Researcher: The target is a glutaredoxin from Actinomycetes, possibly one domain of a longer protein, and the binder is a nanobody. These are the two starting sequences.
Target: MSGSQPSERSLGTVRPREHHDPRRRVTLVTAPACHLCEDAYTLLTERAEQGLLQLTVVEMQSPQGESLIARHRPPLFPMVLLDDRLLSCGRLSRGKLDRVLESPV
Starting nanobody: QVQLVESGGGLVQPGGSLRLSCAASGSVNSIDDAGWYRQAPGEQRESVASMKSDGTTNYADSVKGRFTISRDNAKNTVALQMNSLKPEDTAVYYCHALLRIGPVRKFYWGQGTQVTVSS

Co-folded model of the target and the binder:
């Protein structure tokens, strides 16, 4: 009951943004002791806090991680998927991420 | 059916106190990083307080000294003690936490709890 009420905001005809089920799903696959993974985690968390994406973090040695690695064969970590499609391997570009998040679904 | 459930919001006079609680329900192994965020009508959502899994905390300047974030790992809960409340603290407060569920960790938002500080 409580979390379903519409949010007020200053915009035209667009429906209220849903805070708990973003339209864009991002999966971050991380390796141990990986500074680029930490950088990606920080950036993606900031965007999730803004309601722009839903973030799932998967360790490379987990069953889900192993399946994703077998499927996408990333040459570098972290691996970042957007809506189950490969977005990035290695350094996650802030500009590229923001451009994709601003695109129509 | 994992979710975060906030409680403890309500109406309070300026200078009063409230304690918010955020409980992870379902088959959740642990809460890693967690935080409290708030959003007033027409405003952007802002960070209020955060706590990393190692216990490191951070607070917005506007709440330092008045708000305290804490956790109870045995109960998989995160709390926000809010003292010396001001009308400017009026907002919907949300919990945002990284929950470990078996081999994966996923961020969840709570549904929000209204805090109203009336003059």
């Amino acid at each position: 009951m409580s979390g379903s009420q519409p949010s007020e905001r200053s915009l035209g005809t667009v429906r209220p943004r849903e805070h708990h089920d973003p339209r864009r799903r991002v999966t971050l696959v991380t390796a141990p002791a990986c500074h680029l993974c930490e950088d990606a985690y920080t950036l993606l968390t900031e965007r999730a806090e803004q309601g722009l994406l839903q973030l799932t973090v998967v360790e490379m040695q987990s069953p889900q991680g192993e399946s994703l690695i077998a499927r996408h064969r990333p040459p570098l970590f972290p691996m970042v998927l957007l809506d189950d499609r490969l977005l990035s391997c290695g350094r996650l570009s802030r500009g590229k991420l923001d451009r994709v998040l601003e695109s129509p679904v | 059916q994992v979710q975060l459930v906030e409680s403890g919001g309500g109406l309070v006079q300026p200078g009063g106190s409230l304690r918010l609680s955020c409980a992870a329900s379902g088959s959740v192994n642990s809460i890693d990083d967690a935080g409290w965020y708030r959003q007033a009508p027409g405003e952007q959502r802002e960070s209020v307080a955060s706590m990393k899994s190692d216990g490191t905390t951070n607070y917005a300047d506007s709440v330092k000294g008045r708000f305290t974030i804490s956790r109870d790992n045995a109960k998989n809960t995160v709390a926000l003690q809010m003292n010396s409340l001001k009308p400017e603290d009026t907002a919907v407060y949300y919990c945002h936490a990284l929950l470990r569920i078996g081999p994966v960790r996923k961020f969840y938002w709570g549904q929000g709890t209204q805090v109203t500080v009336s003059s």
Where does the binder sit?

Modeller: Mostly on a helix and a neighbouring strand of the target. From the binder's third loop, CDR3, the backbones of Arg105 and Phe107 hydrogen-bond with target Val57 and Leu55, so the loop runs alongside that strand. Phe107 also rests on target Tyr41 and Leu55, His96 on Ala48, Val104 on Gln64 and Lys106 on Gln54, while Arg100 forms a salt bridge with Glu59. In CDR1, Asp33 hydrogen-bonds to Tyr41. From the framework, Tyr37 hydrogen-bonds to Glu49, and the Trp109 side chain to the backbone of Ala48. Numbering simply counts along each chain, not by an antibody scheme.

Researcher: How far can these answers be trusted?

Modeller: They are all computed. A structure prediction model supplies the poses, and its interface score, not a laboratory assay, decides how each change is labelled. Whether any of these designs really binds is unknown.

Researcher: The first trial pairs V104I with F107L, both in CDR3. What is the predicted effect on complex formation?

Modeller: Val104 touches target Gln64, and Phe107 covers Tyr41 and Leu55 while its backbone bonds to Leu55. Complex formation is predicted to be disfavoured, so the working design stays as it is. The model offers no trustworthy placement for the new side chains. V104I only adds a little bulk, whereas F107L removes an aromatic ring, perhaps the costlier loss, but the pair can't be separated here.

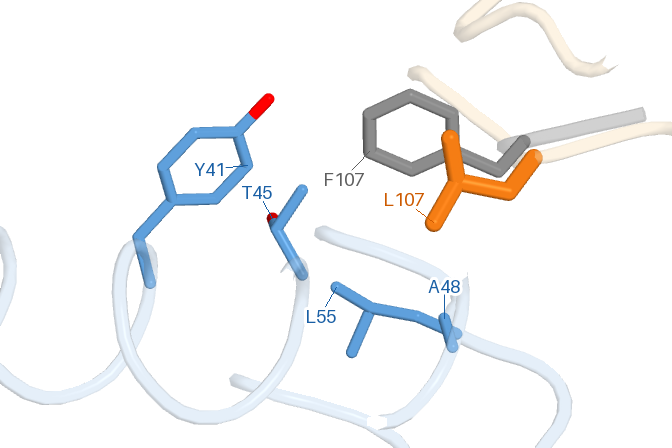
Close-up of F107L near target residues Tyr41, Thr45, Ala48 and Leu55, with the old side chain gray, the new one orange and the target blue. Here and below, any dashes link polar atoms that lie close in one sampled model; the discussion ignores those that don't recur across predictions.

Researcher: Next, D33Y in CDR1 together with K106I in CDR3. True or false: the two changes boost the predicted affinity?

Modeller: Asp33 hydrogen-bonds to target Tyr41, and Lys106 lies against Gln54. False; predicted affinity goes down, and neither change is kept. The new contacts can't be read with confidence. The pair swaps a small acid for a large ring and a charged chain for a greasy one, and either could hurt beside these polar partners.

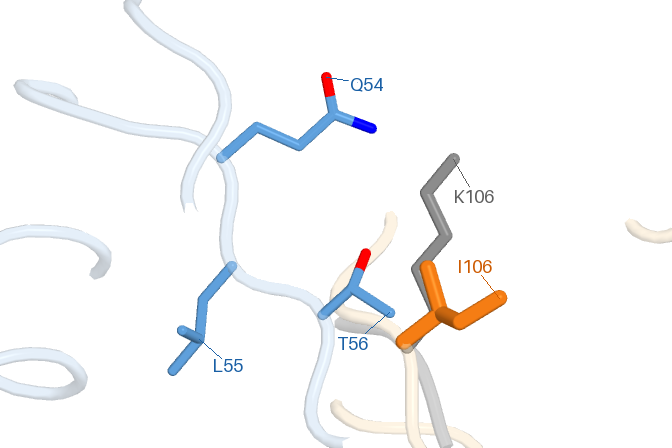
Close-up of K106I with target residues Gln54, Leu55 and Thr56.

Researcher: H96L comes alone, at the start of CDR3. How does it change the binder's engagement with the target?

Modeller: His96 sits on target Ala48, one residue from Glu49. The change is predicted to weaken engagement, so histidine stays. Leucine's own contacts are unclear in the model. One plausible reason is that histidine can carry some positive charge, which would suit the nearby glutamate, and leucine cannot.

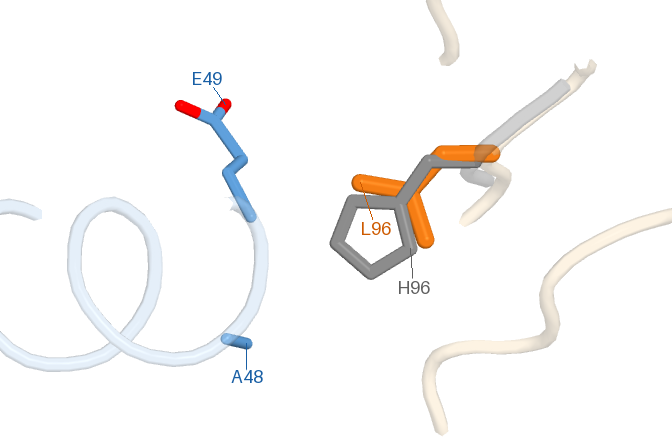
Close-up of H96L with target residues Ala48 and Glu49.

Researcher: Now D32G in CDR1 and D54G in CDR2. Ranked against the working design, which is predicted to bind more strongly?

Modeller: Neither aspartate has a lasting contact with the target. The variant appears stronger in the prediction, so both glycines are carried forward. They don't touch the target steadily either, though the pose shifts somewhat. The contacts therefore don't explain the gain. Two negative charges are gone, but whether that matters, or which change does, is open.

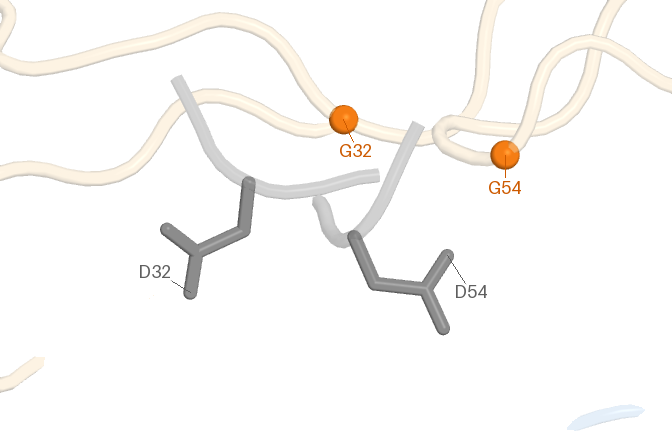
Close-up of D32G and D54G, with no target residue close enough to be drawn.

Researcher: L98F, in the middle of CDR3: is it likely to be harmful to binding?

Modeller: Leu98 rests on target Tyr41. No, the change is predicted to be beneficial, and by a large margin, so Phe98 joins the working design. The new ring reaches Tyr41, Thr45 and Leu55. The pose shifts with it: Val104 gains Thr56, and Phe107 trades Tyr41 and Thr45 for Ala48 and Glu49, while His96 lets go of Ala48. A broad, flat, greasy side chain probably fills this patch better than leucine does.

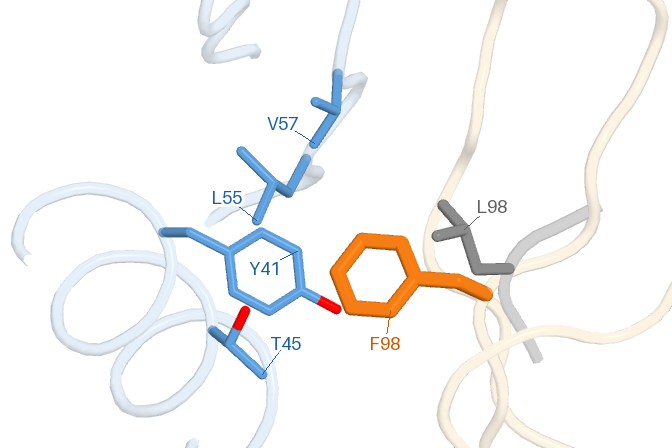
Close-up of L98F with target residues Tyr41, Thr45, Leu55 and Val57.

Researcher: Then D33F in CDR1 with F98Y in CDR3. Is complex formation predicted to be favoured or disfavoured?

Modeller: Asp33 still hydrogen-bonds to target Tyr41, and Phe98 covers Tyr41, Thr45 and Leu55. Complex formation is predicted to be strongly disfavoured, and the working design is unchanged. No dependable contacts emerge for either newcomer. Phenylalanine at 33 cannot replace aspartate's side-chain hydrogen bond, and tyrosine at 98 brings a polar hydroxyl to a largely greasy patch. The trial doesn't say which matters more.

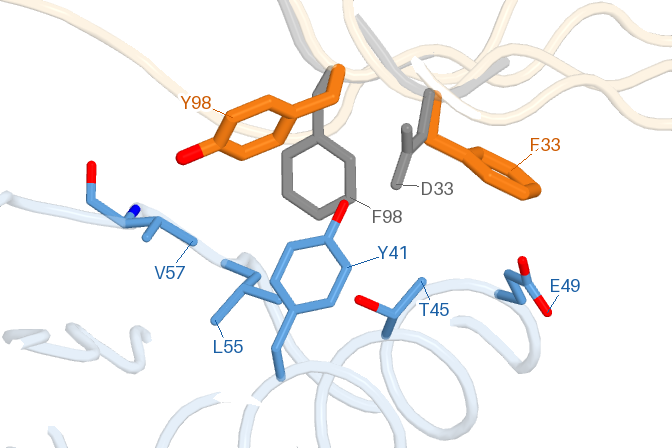
Close-up of F98Y and D33F, laid onto the earlier design's pose, with target residues Tyr41, Thr45, Glu49, Leu55 and Val57.

Researcher: Back to position 96 with H96Y. True or false: it boosts the predicted affinity?

Modeller: In the shifted pose, His96 lies against target Glu49. False; predicted affinity goes down, and His96 stays. Yet Tyr96 gains a hydrogen bond to Glu49. Elsewhere the pose moves, and the framework's Trp109 loses its contact with Pro16. So one extra hydrogen bond doesn't guarantee a better interface. As with leucine, the possible positive charge of histidine is gone, which may be part of the cost.

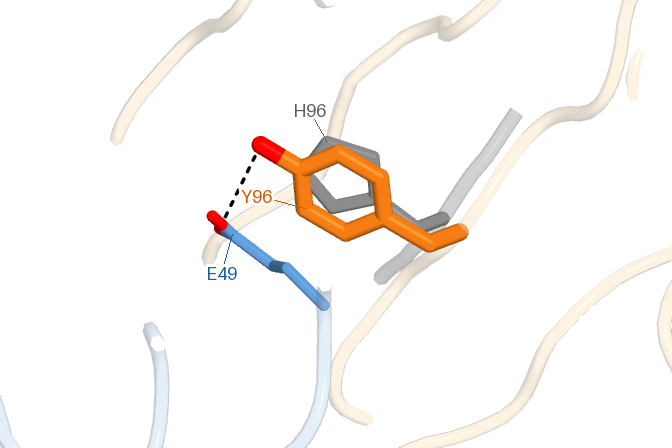
Close-up of H96Y with target residue Glu49.

Researcher: F98S puts a very small side chain in the middle of CDR3. How does it change engagement?

Modeller: Phe98 spans target Tyr41, Thr45 and Leu55. The change is predicted to weaken engagement severely, so it is dropped. Ser98 keeps no steady contact with the target. Phe107 swings back to Tyr41 and Thr45, and His96 to Ala48, but Arg100 loses its salt bridge with Glu59 and Val104 its hold on Thr56. Serine is probably too small and too polar to fill the space the ring occupied.

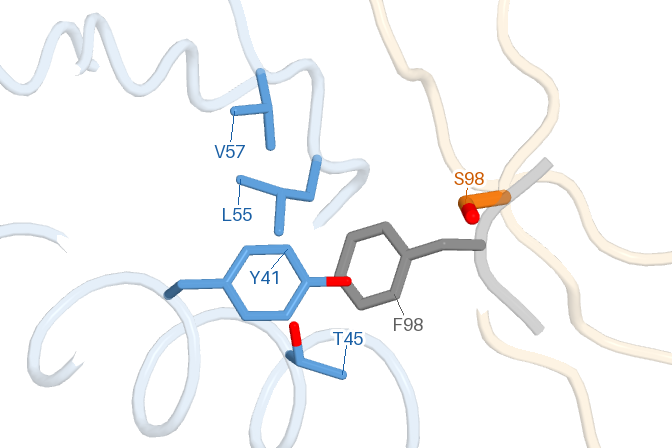
Close-up of F98S with target residues Tyr41, Thr45, Leu55 and Val57.

Researcher: Y108D lies near the end of CDR3. Which is predicted to bind more strongly, the variant or the working design?

Modeller: Tyr108 makes no steady contact with the target. The working design is still predicted to bind far more strongly, so the tyrosine remains. Asp108 has no reliable placement, and the contacts don't account for so large a drop. The change removes an aromatic ring and adds a negative charge, which may upset the loop itself.

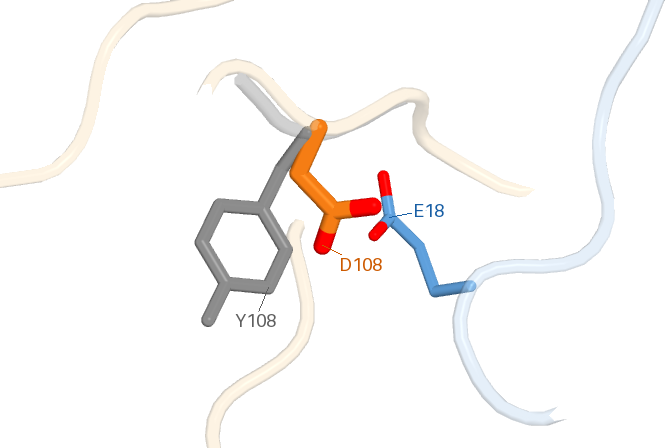
Close-up of Y108D, laid onto the earlier design's pose, with target residue Glu18.

Researcher: P103L and V104D are neighbours in CDR3. Is the pair likely to be harmful?

Modeller: Pro103 only grazes target Ser62, while Val104 sits against Thr56 and Val58. Yes, the pair is predicted to be harmful, and heavily so; neither change is kept. The model gives no firm contacts for the new residues. A charged aspartate facing Val58 is a likely problem, but P103L came with it, so the blame can't be assigned.

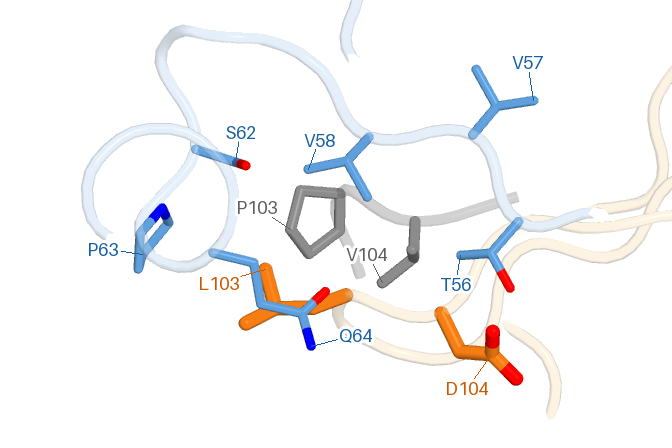
Close-up of V104D and P103L, laid onto the earlier design's pose, with target residues Thr56, Val57, Val58, Ser62, Pro63 and Gln64.

Researcher: F98V keeps position 98 greasy but makes it smaller. What is predicted for complex formation?

Modeller: Phe98 is the ring lying over target Tyr41, Thr45 and Leu55. Complex formation is predicted to be strongly disfavoured, and Phe98 stays. Where valine would settle is uncertain. Being greasy is apparently not enough here; valine lacks the size and the flat ring to cover the same patch.

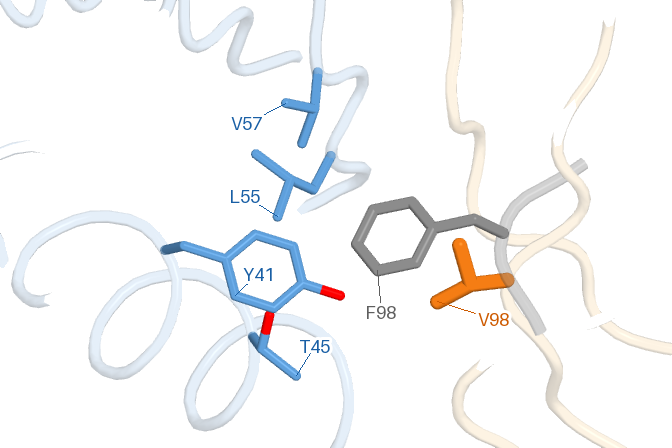
Close-up of F98V with target residues Tyr41, Thr45, Leu55 and Val57.

Researcher: P103S, on its own this time. True or false: it boosts the predicted affinity?

Modeller: Pro103 has just a light brush with target Ser62. True, predicted affinity goes up, and Ser103 enters the working design. The serine lightly meets Ser62, Pro63 and Gln64, and next to it Val104 gains contact with Gln64. A small polar side chain seems to suit this partly polar edge, and it may let the neighbouring valine sit closer.

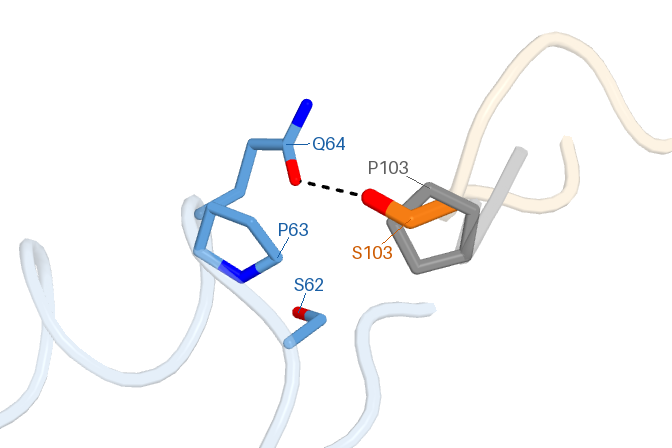
Close-up of P103S with target residues Ser62, Pro63 and Gln64.

Researcher: S103D then adds a charge at that spot. How does it change engagement?

Modeller: Ser103 has only those light contacts with target Ser62, Pro63 and Gln64. The change is predicted to leave engagement about the same, so the working design keeps its serine. Asp103 rests more firmly on Ser62 and Pro63, but the fuller contact brings no predicted gain. The position probably lies at the edge, where a small polar or charged group is tolerated.

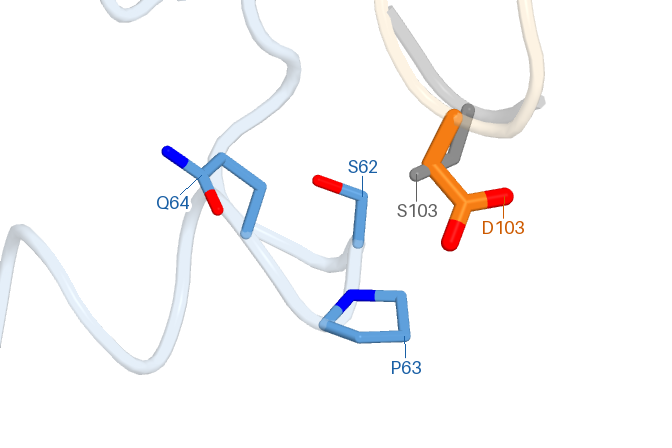
Close-up of S103D with target residues Ser62, Pro63 and Gln64.

Researcher: S103F and V104Y put two large rings side by side. Which ranks higher for predicted binding?

Modeller: Ser103 brushes target Ser62, Pro63 and Gln64; Val104 holds Thr56, Val58 and Gln64. The working design is predicted to bind far more strongly, so both rings are rejected. Phe103 does settle on Ser62 and Pro63, but Tyr104 keeps only Thr56, and Lys106 loses its own contact with Thr56 as the pose shifts. The two rings are probably too bulky together, though their effects can't be told apart.

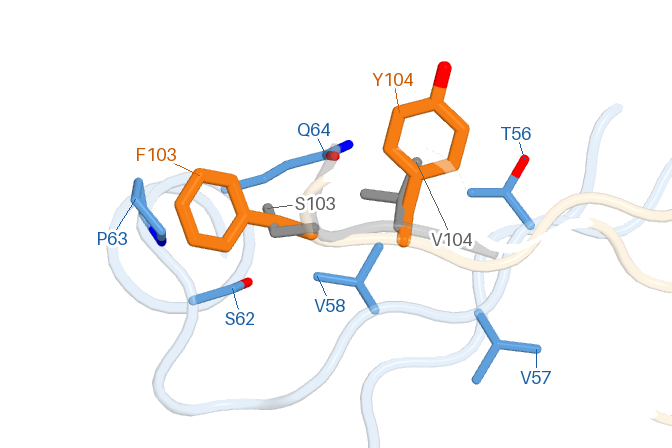
Close-up of V104Y and S103F with target residues Thr56, Val57, Val58, Ser62, Pro63 and Gln64.

Researcher: F107L returns, now without a partner. Is it likely to be harmful?

Modeller: Phe107 now lies on target Ala48 and Glu49, and its backbone bonds to Leu55. Yes, it is predicted to be very harmful, and Phe107 stays. Leu107 keeps the backbone bond but loses the side-chain contacts, and the pose shifts. With no second change to confuse matters, the ring itself appears to be important.

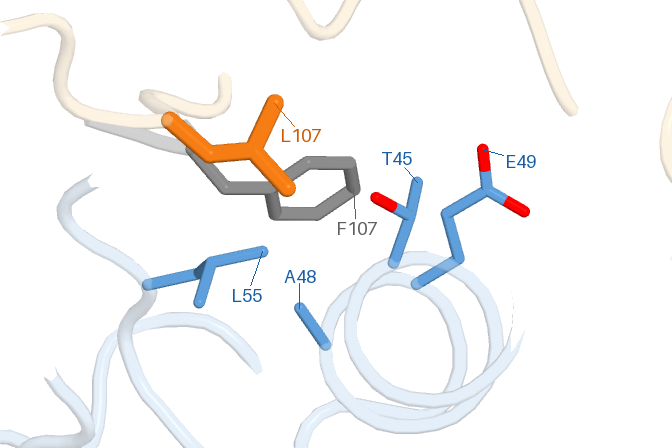
Close-up of F107L with target residues Thr45, Ala48, Glu49 and Leu55.

Researcher: R105N is in the stretch that pairs with the target's strand. What does the prediction say about complex formation?

Modeller: Arg105 bonds through its backbone to target Val57, and its side chain lies along the same residue. Complex formation is predicted to be disfavoured, so the arginine stays. Asn105 has backbone bonds to both Leu55 and Val57, yet the binder adopts a different pose. Asparagine is shorter and may not give the cover that arginine's long chain gives Val57.

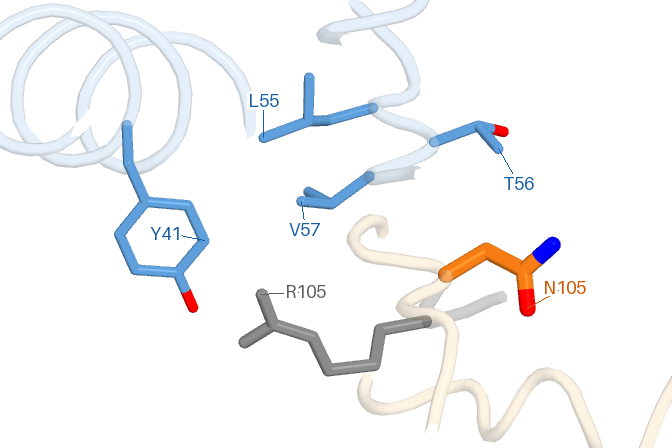
Close-up of R105N with target residues Tyr41, Leu55, Thr56 and Val57.

Researcher: S103V with R105F makes both positions greasy. True or false: predicted affinity rises?

Modeller: Ser103 makes its light contacts with target Ser62, Pro63 and Gln64, and Arg105 holds Val57 by backbone and side chain. False; predicted affinity drops sharply, and neither change is kept. No clear contacts can be assigned to the new pair. Between them they remove a polar group and a positive charge, and either loss could matter.

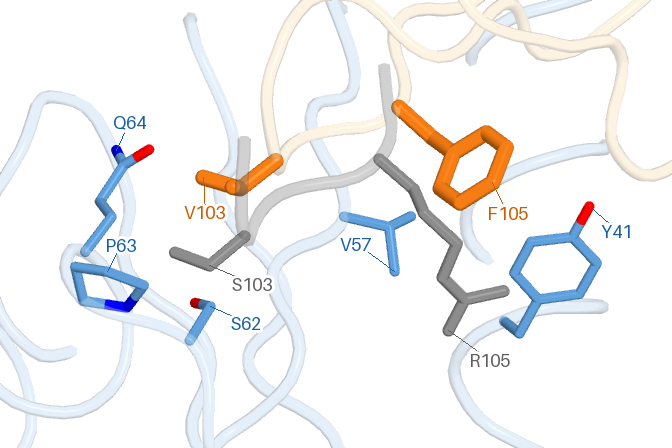
Close-up of R105F and S103V with target residues Tyr41, Val57, Ser62, Pro63 and Gln64.

Researcher: And S103T with F107R: how does that pair change engagement?

Modeller: Ser103 is the light-contact residue by target Ser62, Pro63 and Gln64; Phe107 covers Ala48 and Glu49 and bonds to Leu55 through its backbone. The pair is predicted to weaken engagement greatly, so the working design stands. The new contacts are too uncertain to describe. Arginine might have been expected to attract Glu49, but it lacks the ring, whose loss was costly in F107L alone. The share due to S103T is unknown.

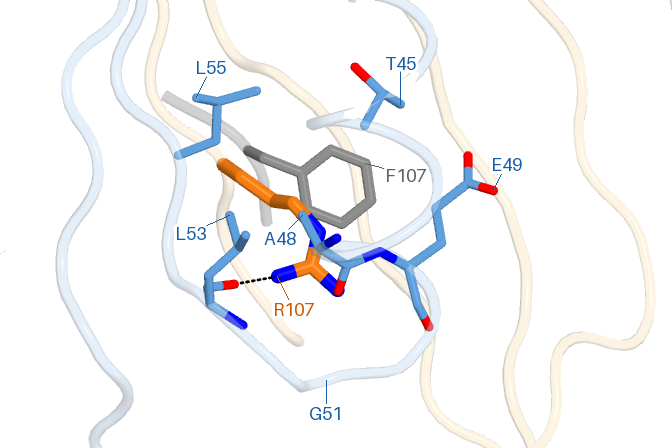
Close-up of F107R with target residues Thr45, Ala48, Glu49, Gly51, Leu53 and Leu55.

Researcher: Which design ends up best?

Modeller: The one carrying D32G, D54G, L98F and P103S, predicted to be far better than the start, with a confident modelled interface.
Final nanobody: QVQLVESGGGLVQPGGSLRLSCAASGSVNSIGDAGWYRQAPGEQRESVASMKSGGTTNYADSVKGRFTISRDNAKNTVALQMNSLKPEDTAVYYCHAFLRIGSVRKFYWGQGTQVTVSS

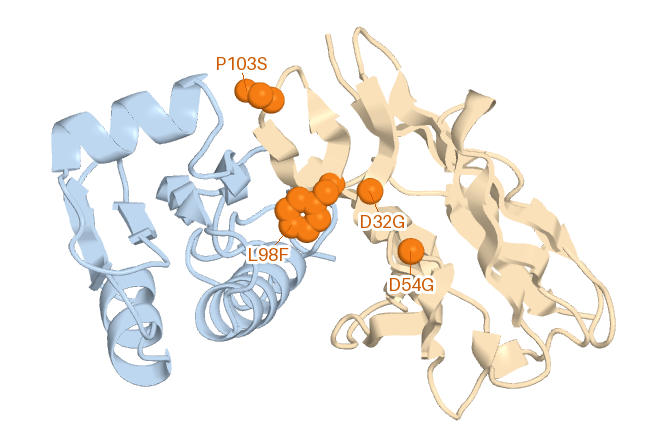
The whole final complex, with the target pale blue, the binder pale orange and the side chains that differ from the start shown as orange spheres.

Researcher: So what does this target want from a binder?

Modeller: The predictions favor a large, greasy aromatic at 98, lying over target Tyr41, Thr45, Leu55 and Val57. Leucine is weaker there, and serine and valine are far worse; tyrosine also failed, but only alongside D33F. They favor phenylalanine at 107 too, against Ala48 and Glu49, since leucine alone is costly even with its backbone bond intact.

Around those rings, keep the backbone pairing of 105 and 107 with the target's strand, and keep arginine at 105, though pairing alone didn't rescue asparagine. Histidine suits 96, beside Glu49, better than leucine or tyrosine. Valine is the safest choice at 104, near Thr56, Val58 and Gln64, but its replacements were only tried in pairs. At 103, by Ser62 and Pro63, choose something small and polar: serine beats proline, and aspartate matches serine. Larger or greasier choices there failed only in company, so that warning is softer.

Keep Tyr108 even though it makes no steady contact. Asp33, which bonds to Tyr41, and Lys106, on Thr56, are also best left alone, with less certainty because their changes came in pairs. The glycines at 32 and 54 help as a pair, for reasons the contacts don't show. Tyr37, Arg45 and Trp109 in the framework hold the Glu49 region in the model, but no change tested them.

Above all, avoid shrinking the rings at 98 and 107, and don't count a new hydrogen bond or a fuller contact as a gain by itself.